# Shaping a minibinder against a phage tail assembly protein

A glutamate stood out at the binding site of this phage tail assembly protein, a negative charge on a helical surface rich in leucines. The designs set against it were 72-residue minibinders. All structures and binding outcomes described here came from computation rather than experiment.

Target sequence: MTMLRIEHDFTLPVGLLGDDGTLHRDGTMRLATAADEILPLADPRVQRNPAYLSVILLSRVVTRVGAVETVTPRTIETLFAADLAHLQDLYNRINSVDEPDSATEGSCPNCGEEVRPGHERLGGSADIRSIG

Starting binder: SPEEEREMARIIREGNRRLAALGEGELADTFRRAFRVAVDQGRRRPTRRARGFLRMMGRRARTLYEFELAAQ

Predicted structure:
Amino acid sequence: MTMLRIEHDFTLPVGLLGDDGTLHRDGTMRLATAADEILPLADPRVQRNPAYLSVILLSRVVTRVGAVETVTPRTIETLFAADLAHLQDLYNRINSVDEPDSATEGSCPNCGEEVRPGHERLGGSADIRSIG
Amino acid sequence: SPEEEREMARIIREGNRRLAALGEGELADTFRRAFRVAVDQGRRRPTRRARGFLRMMGRRARTLYEFELAAQ
Repeated sequence: MTMLRIEHDFTLPVGLLGDDGTLHRDGTMRLATAADEILPLADPRVQRNPAYLSVILLSRVVTRVGAVETVTPRTIETLFAADLAHLQDLYNRINSVDEPDSATEGSCPNCGEEVRPGHERLGGSADIRSIG
Repeated sequence: SPEEEREMARIIREGNRRLAALGEGELADTFRRAFRVAVDQGRRRPTRRARGFLRMMGRRARTLYEFELAAQ
């Protein structure tokens, strides 16, 4: 069993275009908290365009892209489509640890293992197996 | 792929079930609209991005259900 990583490195397929024309591909994403998943719902931009929810969520959990260490919703808005998809996949992967519905039957290597205690925190993990 | 289609169908079914269990409320209604957008987008253009978004929404449906946000 490996230690839980709170922050994960990534490399974007295309990269965030900097003001100097450089593509910044490297960055980091932290685990999402319950607040990260709930609070963006109150944002007026999400109410006008529900698809914007992904942008705000990612801006909260992406902690760095290249030299950009203050990631904002605008930072996420400027990503190329392939990069956005990549970050969505990463988000889903790292925050799905200990999925309580082992209903992802078949090819999921860990779908037979239910809910682990380090997963009762709501941030970053979707663990609902705390006898709920 | 057929596996991905089954996964998306499961996410939609479980999300709809969880969202139906939420009561009325501004945040719950906003999320119901967001979830519907994700479902429609995935059906209309089943791209990697659309599937990723739907997965994110499915996770949020569970989070909201666990917190009983609409019941608060």

The binder faced the target with its second and third helices. Each candidate carried one or two edits to the best binder so far, called the reference, and replaced it only if predicted to be better.

## Candidate 1

Methionine in place of Ala34, with valine in place of Phe53, gave a large predicted loss. The alanine had rested against target Pro50, and the phenylalanine against target Ala51 and Ser54. No reliable binding pose emerged, perhaps because one edit crowded a close fit or the other left a gap.

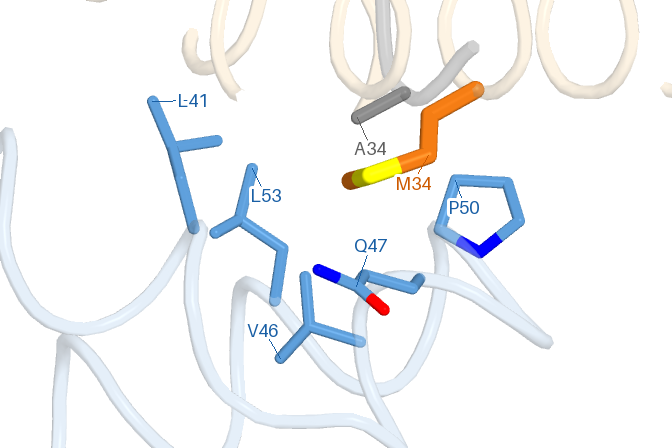
Methionine (orange) in place of binder Ala34 (gray), with target residues including Leu41, Pro50 and Leu53 in blue. Here and below, any dashes link polar atoms that lie close in one sampled model; the text goes by what most predictions agree on, which may be fewer bonds.

## Candidate 2

Valine in place of Arg48 and glutamine in place of Arg59 were predicted to diminish binding. These third-helix arginines had formed salt bridges with target Asp89 and Glu37, respectively. Neutral side chains could preserve neither, which may explain why the binder's placement became uncertain.

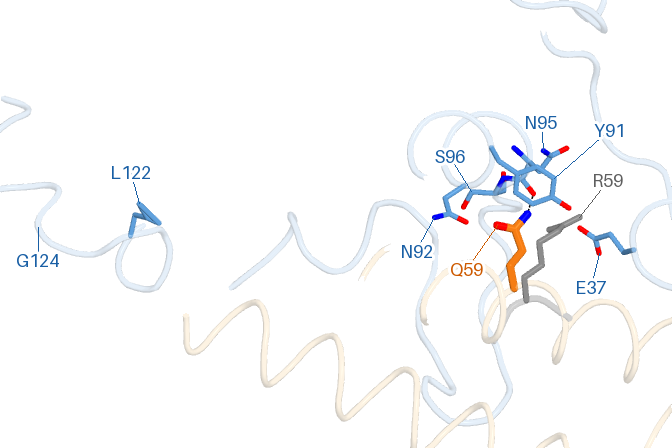
Glutamine in place of binder Arg59, with target Glu37, Tyr91 and Asn95.

## Candidate 3

Alanine in place of Phe67 was expected to hurt. The ring had lain against target Ala34 and Ile38, and without it this version of the binder had no dependable pose.

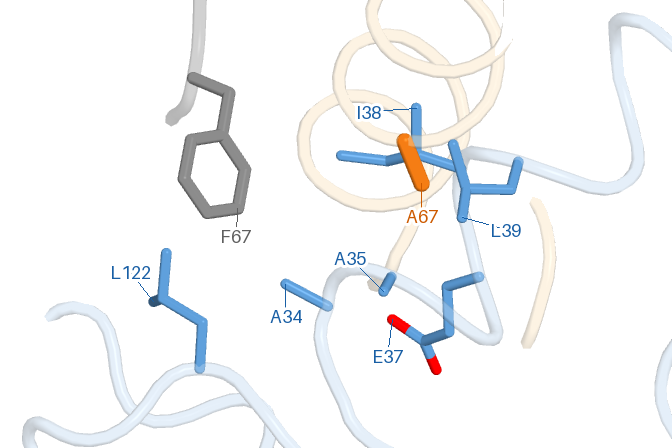
Alanine in place of binder Phe67, overlaid on the reference pose, with target Ala34 and Ile38.

## Candidate 4

Valine in place of Gly42 was predicted to be neutral. Neither residue made lasting contact with the target from this second-helix position. The binder shifted, but the reference stayed the same.

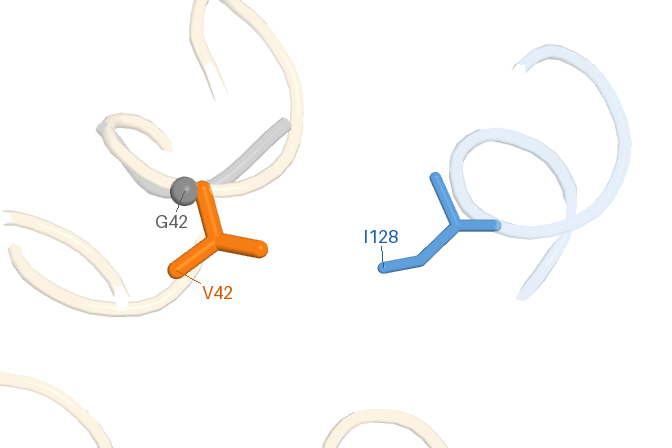
Valine in place of binder Gly42, with target Ile128 and the old binder overlaid on the new pose.

## Candidate 5

Phenylalanine in place of Glu66 was computed to be strongly unfavorable. The glutamate had no consistent partner on the target and the variant could not be placed reliably, so contacts did not explain the result.

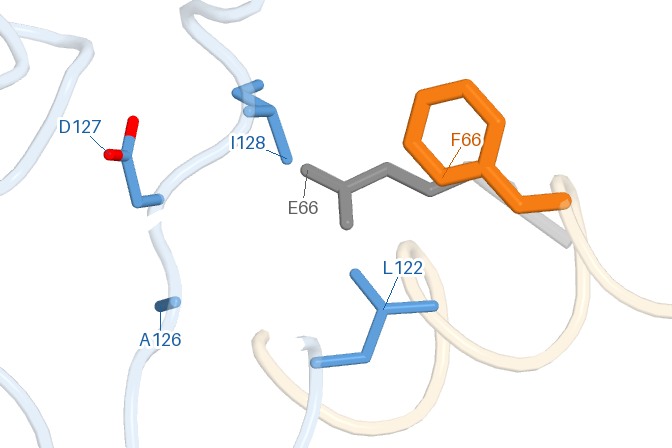
Phenylalanine in place of binder Glu66, overlaid on the reference pose, with target Leu122 and Ile128.

## Candidate 6

Glutamate in place of Phe31, together with lysine in place of Arg59, brought a large predicted loss. The phenylalanine had nestled against target Leu41 and Leu53. The arginine had paired with target Glu37 while hydrogen bonding to the backbone of target Asn95, a span that lysine might struggle to cover. With no trustworthy pose, neither edit could be singled out.

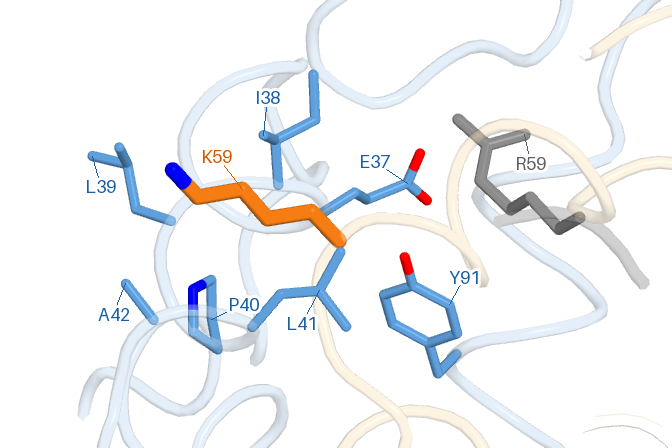
Lysine in place of binder Arg59, overlaid on the reference pose, with target Glu37 and Tyr91.

## Candidate 7

Serine in place of Phe31 was predicted to be deleterious. The pose became uncertain, suggesting that the starting binder leaned on the ring's hydrophobic contact with target Leu41 and Leu53.

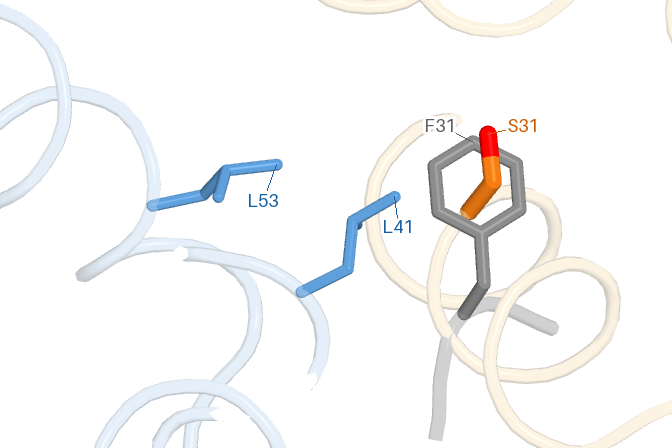
Serine in place of binder Phe31, with target Leu41 and Leu53.

## Candidate 8

Tyrosine in place of Gly52 and histidine in place of Arg59 were expected to hurt badly. The glycine's backbone had hydrogen bonded to target Asn92, a close approach that may have left no room for a ring. Histidine, shorter than arginine and usually uncharged, was also an unlikely salt-bridge partner for target Glu37. No convincing pose remained.

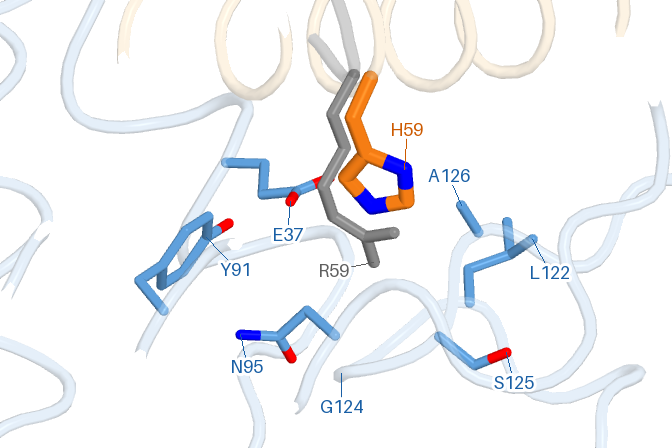
Histidine in place of binder Arg59, overlaid on the reference pose, with target Glu37, Tyr91 and Asn95.

## Candidate 9

Serine in place of Phe31, combined with valine in place of Gly42, gave a large predicted gain, and both entered the reference. In a shifted pose, the serine touched target Leu41 but not Leu53, while the valine had no steady target contact. Binder Arg60 came to rest against target Leu41 as binder Leu64 left it.

Alone, the serine had been computed to be unfavorable and the valine neutral, so the benefit belonged to the pair. Replacing a flexible glycine may have supported an arrangement that no longer needed the ring.

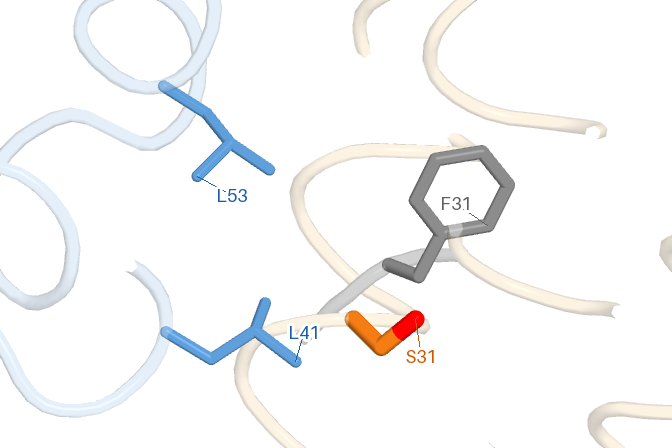
Serine in place of binder Phe31, with target Leu41 and Leu53.

## Candidate 10

Alanine in place of Phe67 was predicted to boost binding and was kept. In this reference the ring lay only against target Ile38, which the alanine just grazed as the binder shifted again. The same edit had been a predicted loss in candidate 3, so the ring's value apparently depended on how the rest of the binder sat.

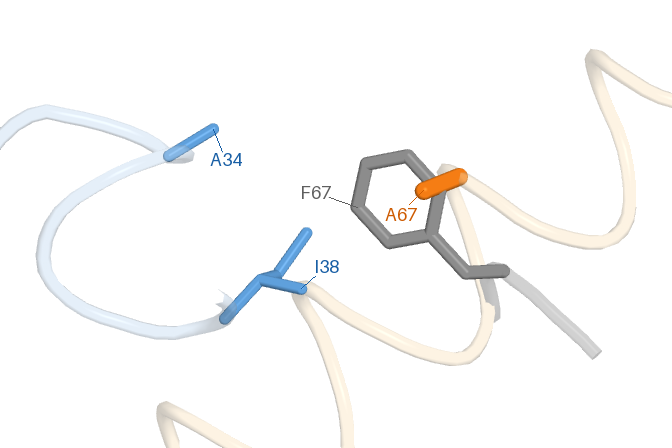
Alanine in place of binder Phe67, with target Ala34 and Ile38.

## Candidate 11

Glutamate in place of Ser31 and lysine in place of Arg60 were computed to be favorable, and both were carried forward. The glutamate stayed against target Leu41. The lysine preserved a hydrogen bond to the backbone of target Glu37 and contact with target Glu37 and Leu53, while trading target Leu41 for Leu57. Either edit, or both, could have been responsible.

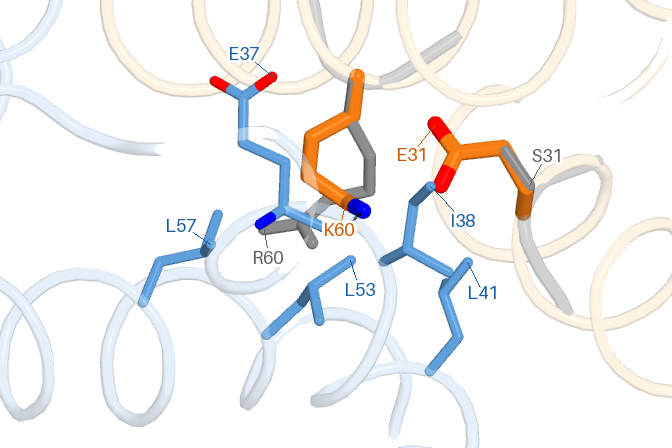
Lysine in place of binder Arg60 and glutamate in place of Ser31, with target Glu37, Leu41 and Leu57 and the old binder overlaid on the new pose.

## Candidate 12

Methionine in place of Thr30, with asparagine in place of Arg59, produced a predicted loss. The methionine reached beyond target Leu41 to Val46 and Gln47, but the pose moved and binder Leu27 lost target Ala42. The asparagine hydrogen bonded to target Glu37, giving up the salt bridge and the link to target Asn95. Those losses may have outweighed the added packing.

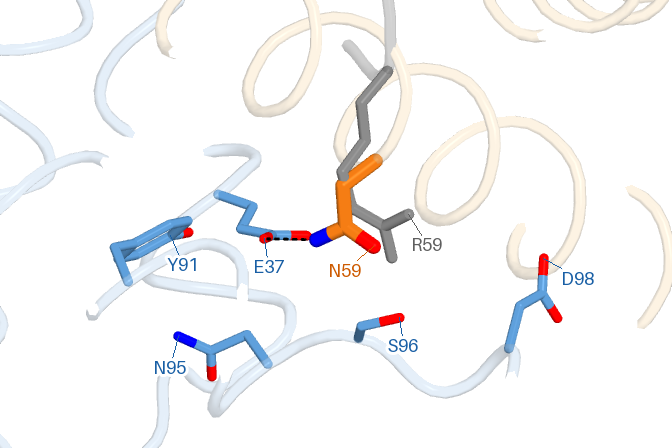
Asparagine in place of binder Arg59, with target Glu37, Tyr91 and Asn95.

## Candidate 13

Serine in place of Met56 was predicted to diminish binding sharply. From the third helix, the methionine had settled among target Ser54, Leu57, Leu58, Gln88 and Tyr91. A small polar side chain probably left this largely hydrophobic pocket empty, and no reliable pose survived.

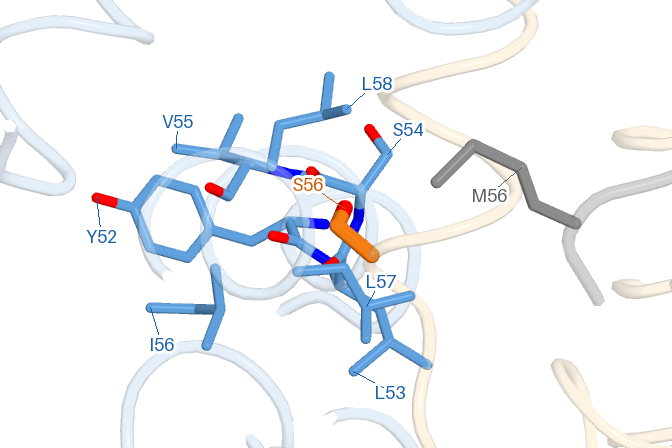
Serine in place of binder Met56, overlaid on the reference pose, with target Ser54, Leu57 and Leu58.

## Candidate 14

Lysine in place of Met56 was predicted to be highly deleterious, leaving the binder's position unresolved. Although similar to methionine in length, lysine would have brought a charge up to target Leu57 and Leu58. The pocket seemed to require nonpolar character as well as reach.

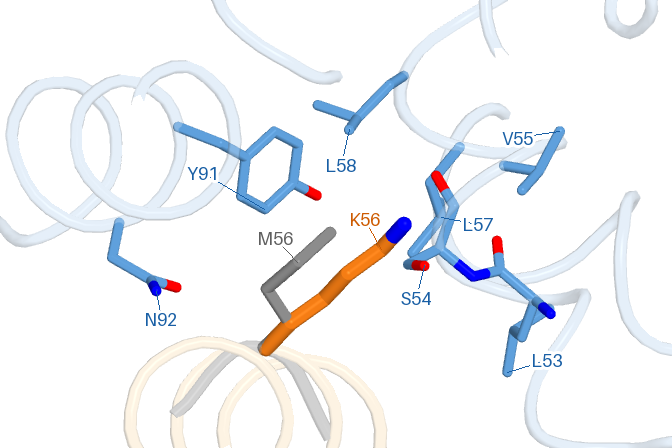
Lysine in place of binder Met56, overlaid on the reference pose, with target Leu57, Leu58 and Tyr91.

## Candidate 15

Alanine in place of Arg13 was expected to make little difference and was not kept. In this comparison, neither side chain held a steady target contact from the first helix.

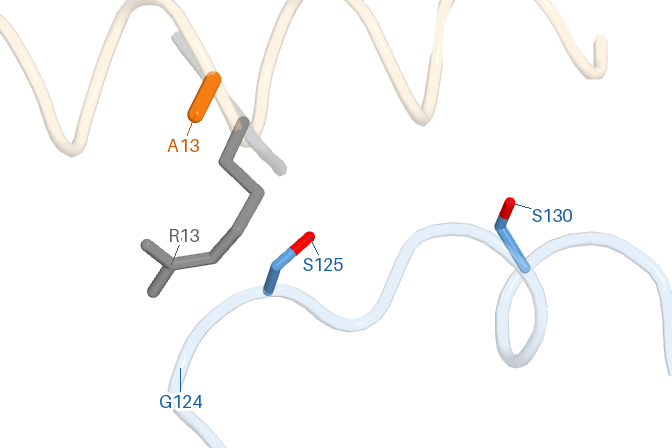
Alanine in place of binder Arg13, with target Gly124, Ser125 and Ser130.

## Candidate 16

Serine in place of Thr30 and proline in place of Arg59 led to a large predicted loss, with no dependable pose. The threonine had touched target Leu41, and the arginine had linked target Glu37 and Asn95. Proline, lacking a backbone amide hydrogen, may also have distorted the third helix, though its effect was not isolated.

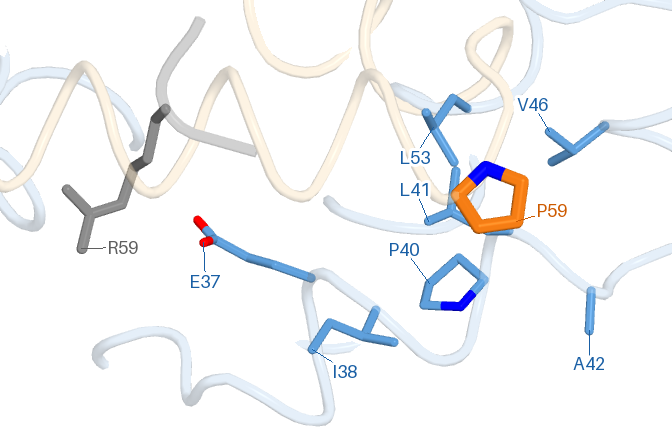
Proline in place of binder Arg59, overlaid on the reference pose, with target Glu37, Ile38 and Leu41.

## Candidate 17

Glycine in place of Ala21 and phenylalanine in place of Glu31 were computed to be unfavorable. The restored ring touched target Leu41, as the glutamate had, but the binder moved. Gains included a salt bridge from binder Lys60 to target Glu37, while binder Thr30, Arg59 and Thr63 lost their packing against target Leu41, Glu37 and Ala34, respectively. The glycine had no steady target contact but might have loosened the first helix.

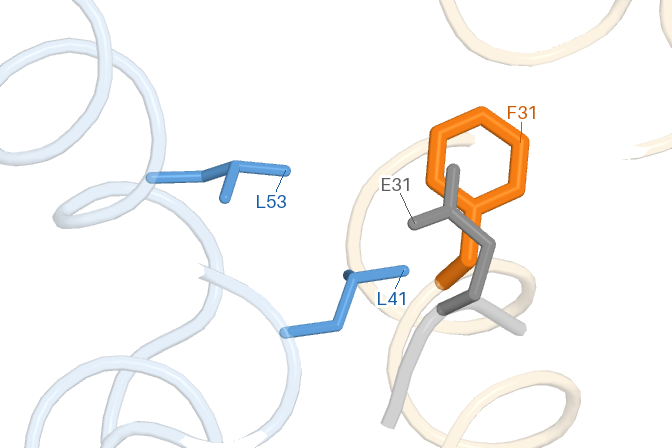
Phenylalanine in place of binder Glu31, with target Leu41 and Leu53.

## Candidate 18

Alanine in place of Val42, alongside valine in place of Tyr65, was expected to hurt severely. Neither original residue had a regular target partner, yet the variant could not be placed with confidence. Contacts offered no explanation, though the binder's own fold may have suffered.

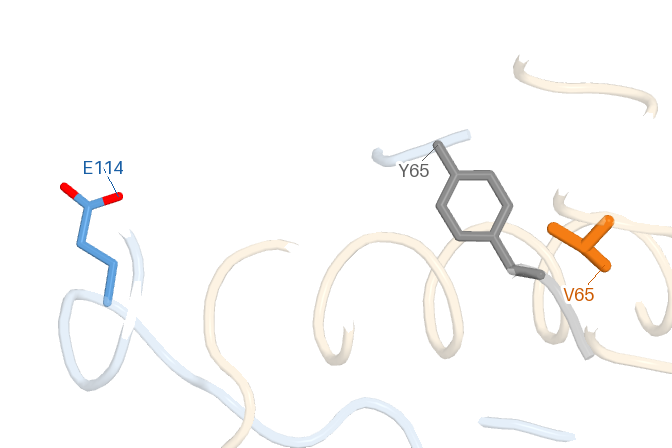
Valine in place of binder Tyr65, with target Glu114.

## Candidate 19

Valine in place of Lys60 was predicted to be beneficial and joined the reference. The valine sat against target Glu37 and Leu41, giving up lysine's hydrogen bond and its contact with target Leu53 and Leu57. Binder Ala34 regained target Pro50 and binder Leu64 regained target Leu41, although binder Arg59 lost its packing against target Glu37. A compact nonpolar side chain may have let the helices settle more snugly.

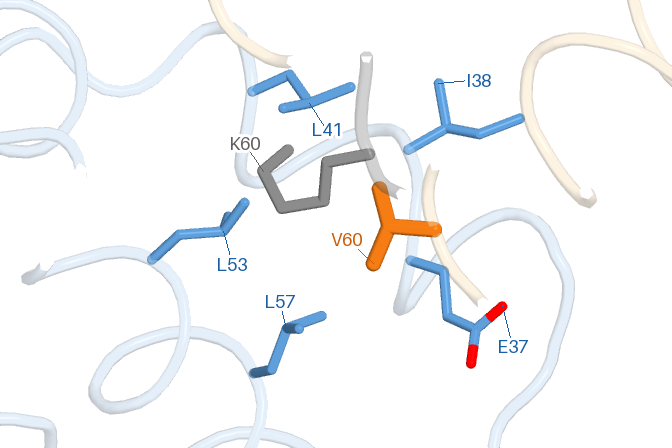
Valine in place of binder Lys60, with target Glu37, Leu41, Leu53 and Leu57.

## The best design

Candidate 19 was the best overall, with a confidently modelled interface and a large predicted gain over the start. It carried glutamate in place of Phe31, valine in place of both Gly42 and Arg60, and alanine in place of Phe67.

Final binder: SPEEEREMARIIREGNRRLAALGEGELADTERRAFRVAVDQVRRRPTRRARGFLRMMGRVARTLYEAELAAQ

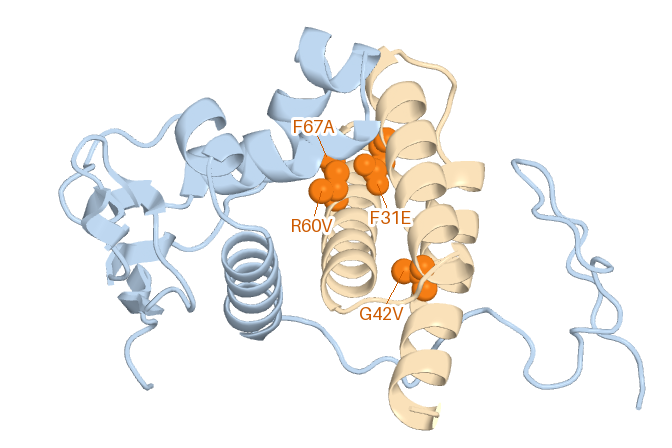
The final complex, with the target in pale blue, the binder in pale orange and side chains that differ from the start as orange spheres.

## What this target wanted from a binder

The predictions favored a long, uncharged, hydrophobic side chain at binder position 56, where methionine filled the pocket around target Leu57, Leu58 and Tyr91. They also favored designs with Arg59 facing target Glu37 and Arg48 facing target Asp89, small residues at binder positions 34 and 52, and Phe53 against target Ala51 and Ser54. These latter preferences were less certain, since they rested on paired edits.

Around target Ile38 and Leu41, bulk was not always rewarded. The predictions favored compact valine at binder position 60, and the rings at 31 and 67 became dispensable in designs carrying Val42. The changes to avoid were a small polar or charged residue at 56, probably proline within the third helix, and casual edits at positions such as 66, where even a residue without a steady target contact mattered greatly to predicted binding.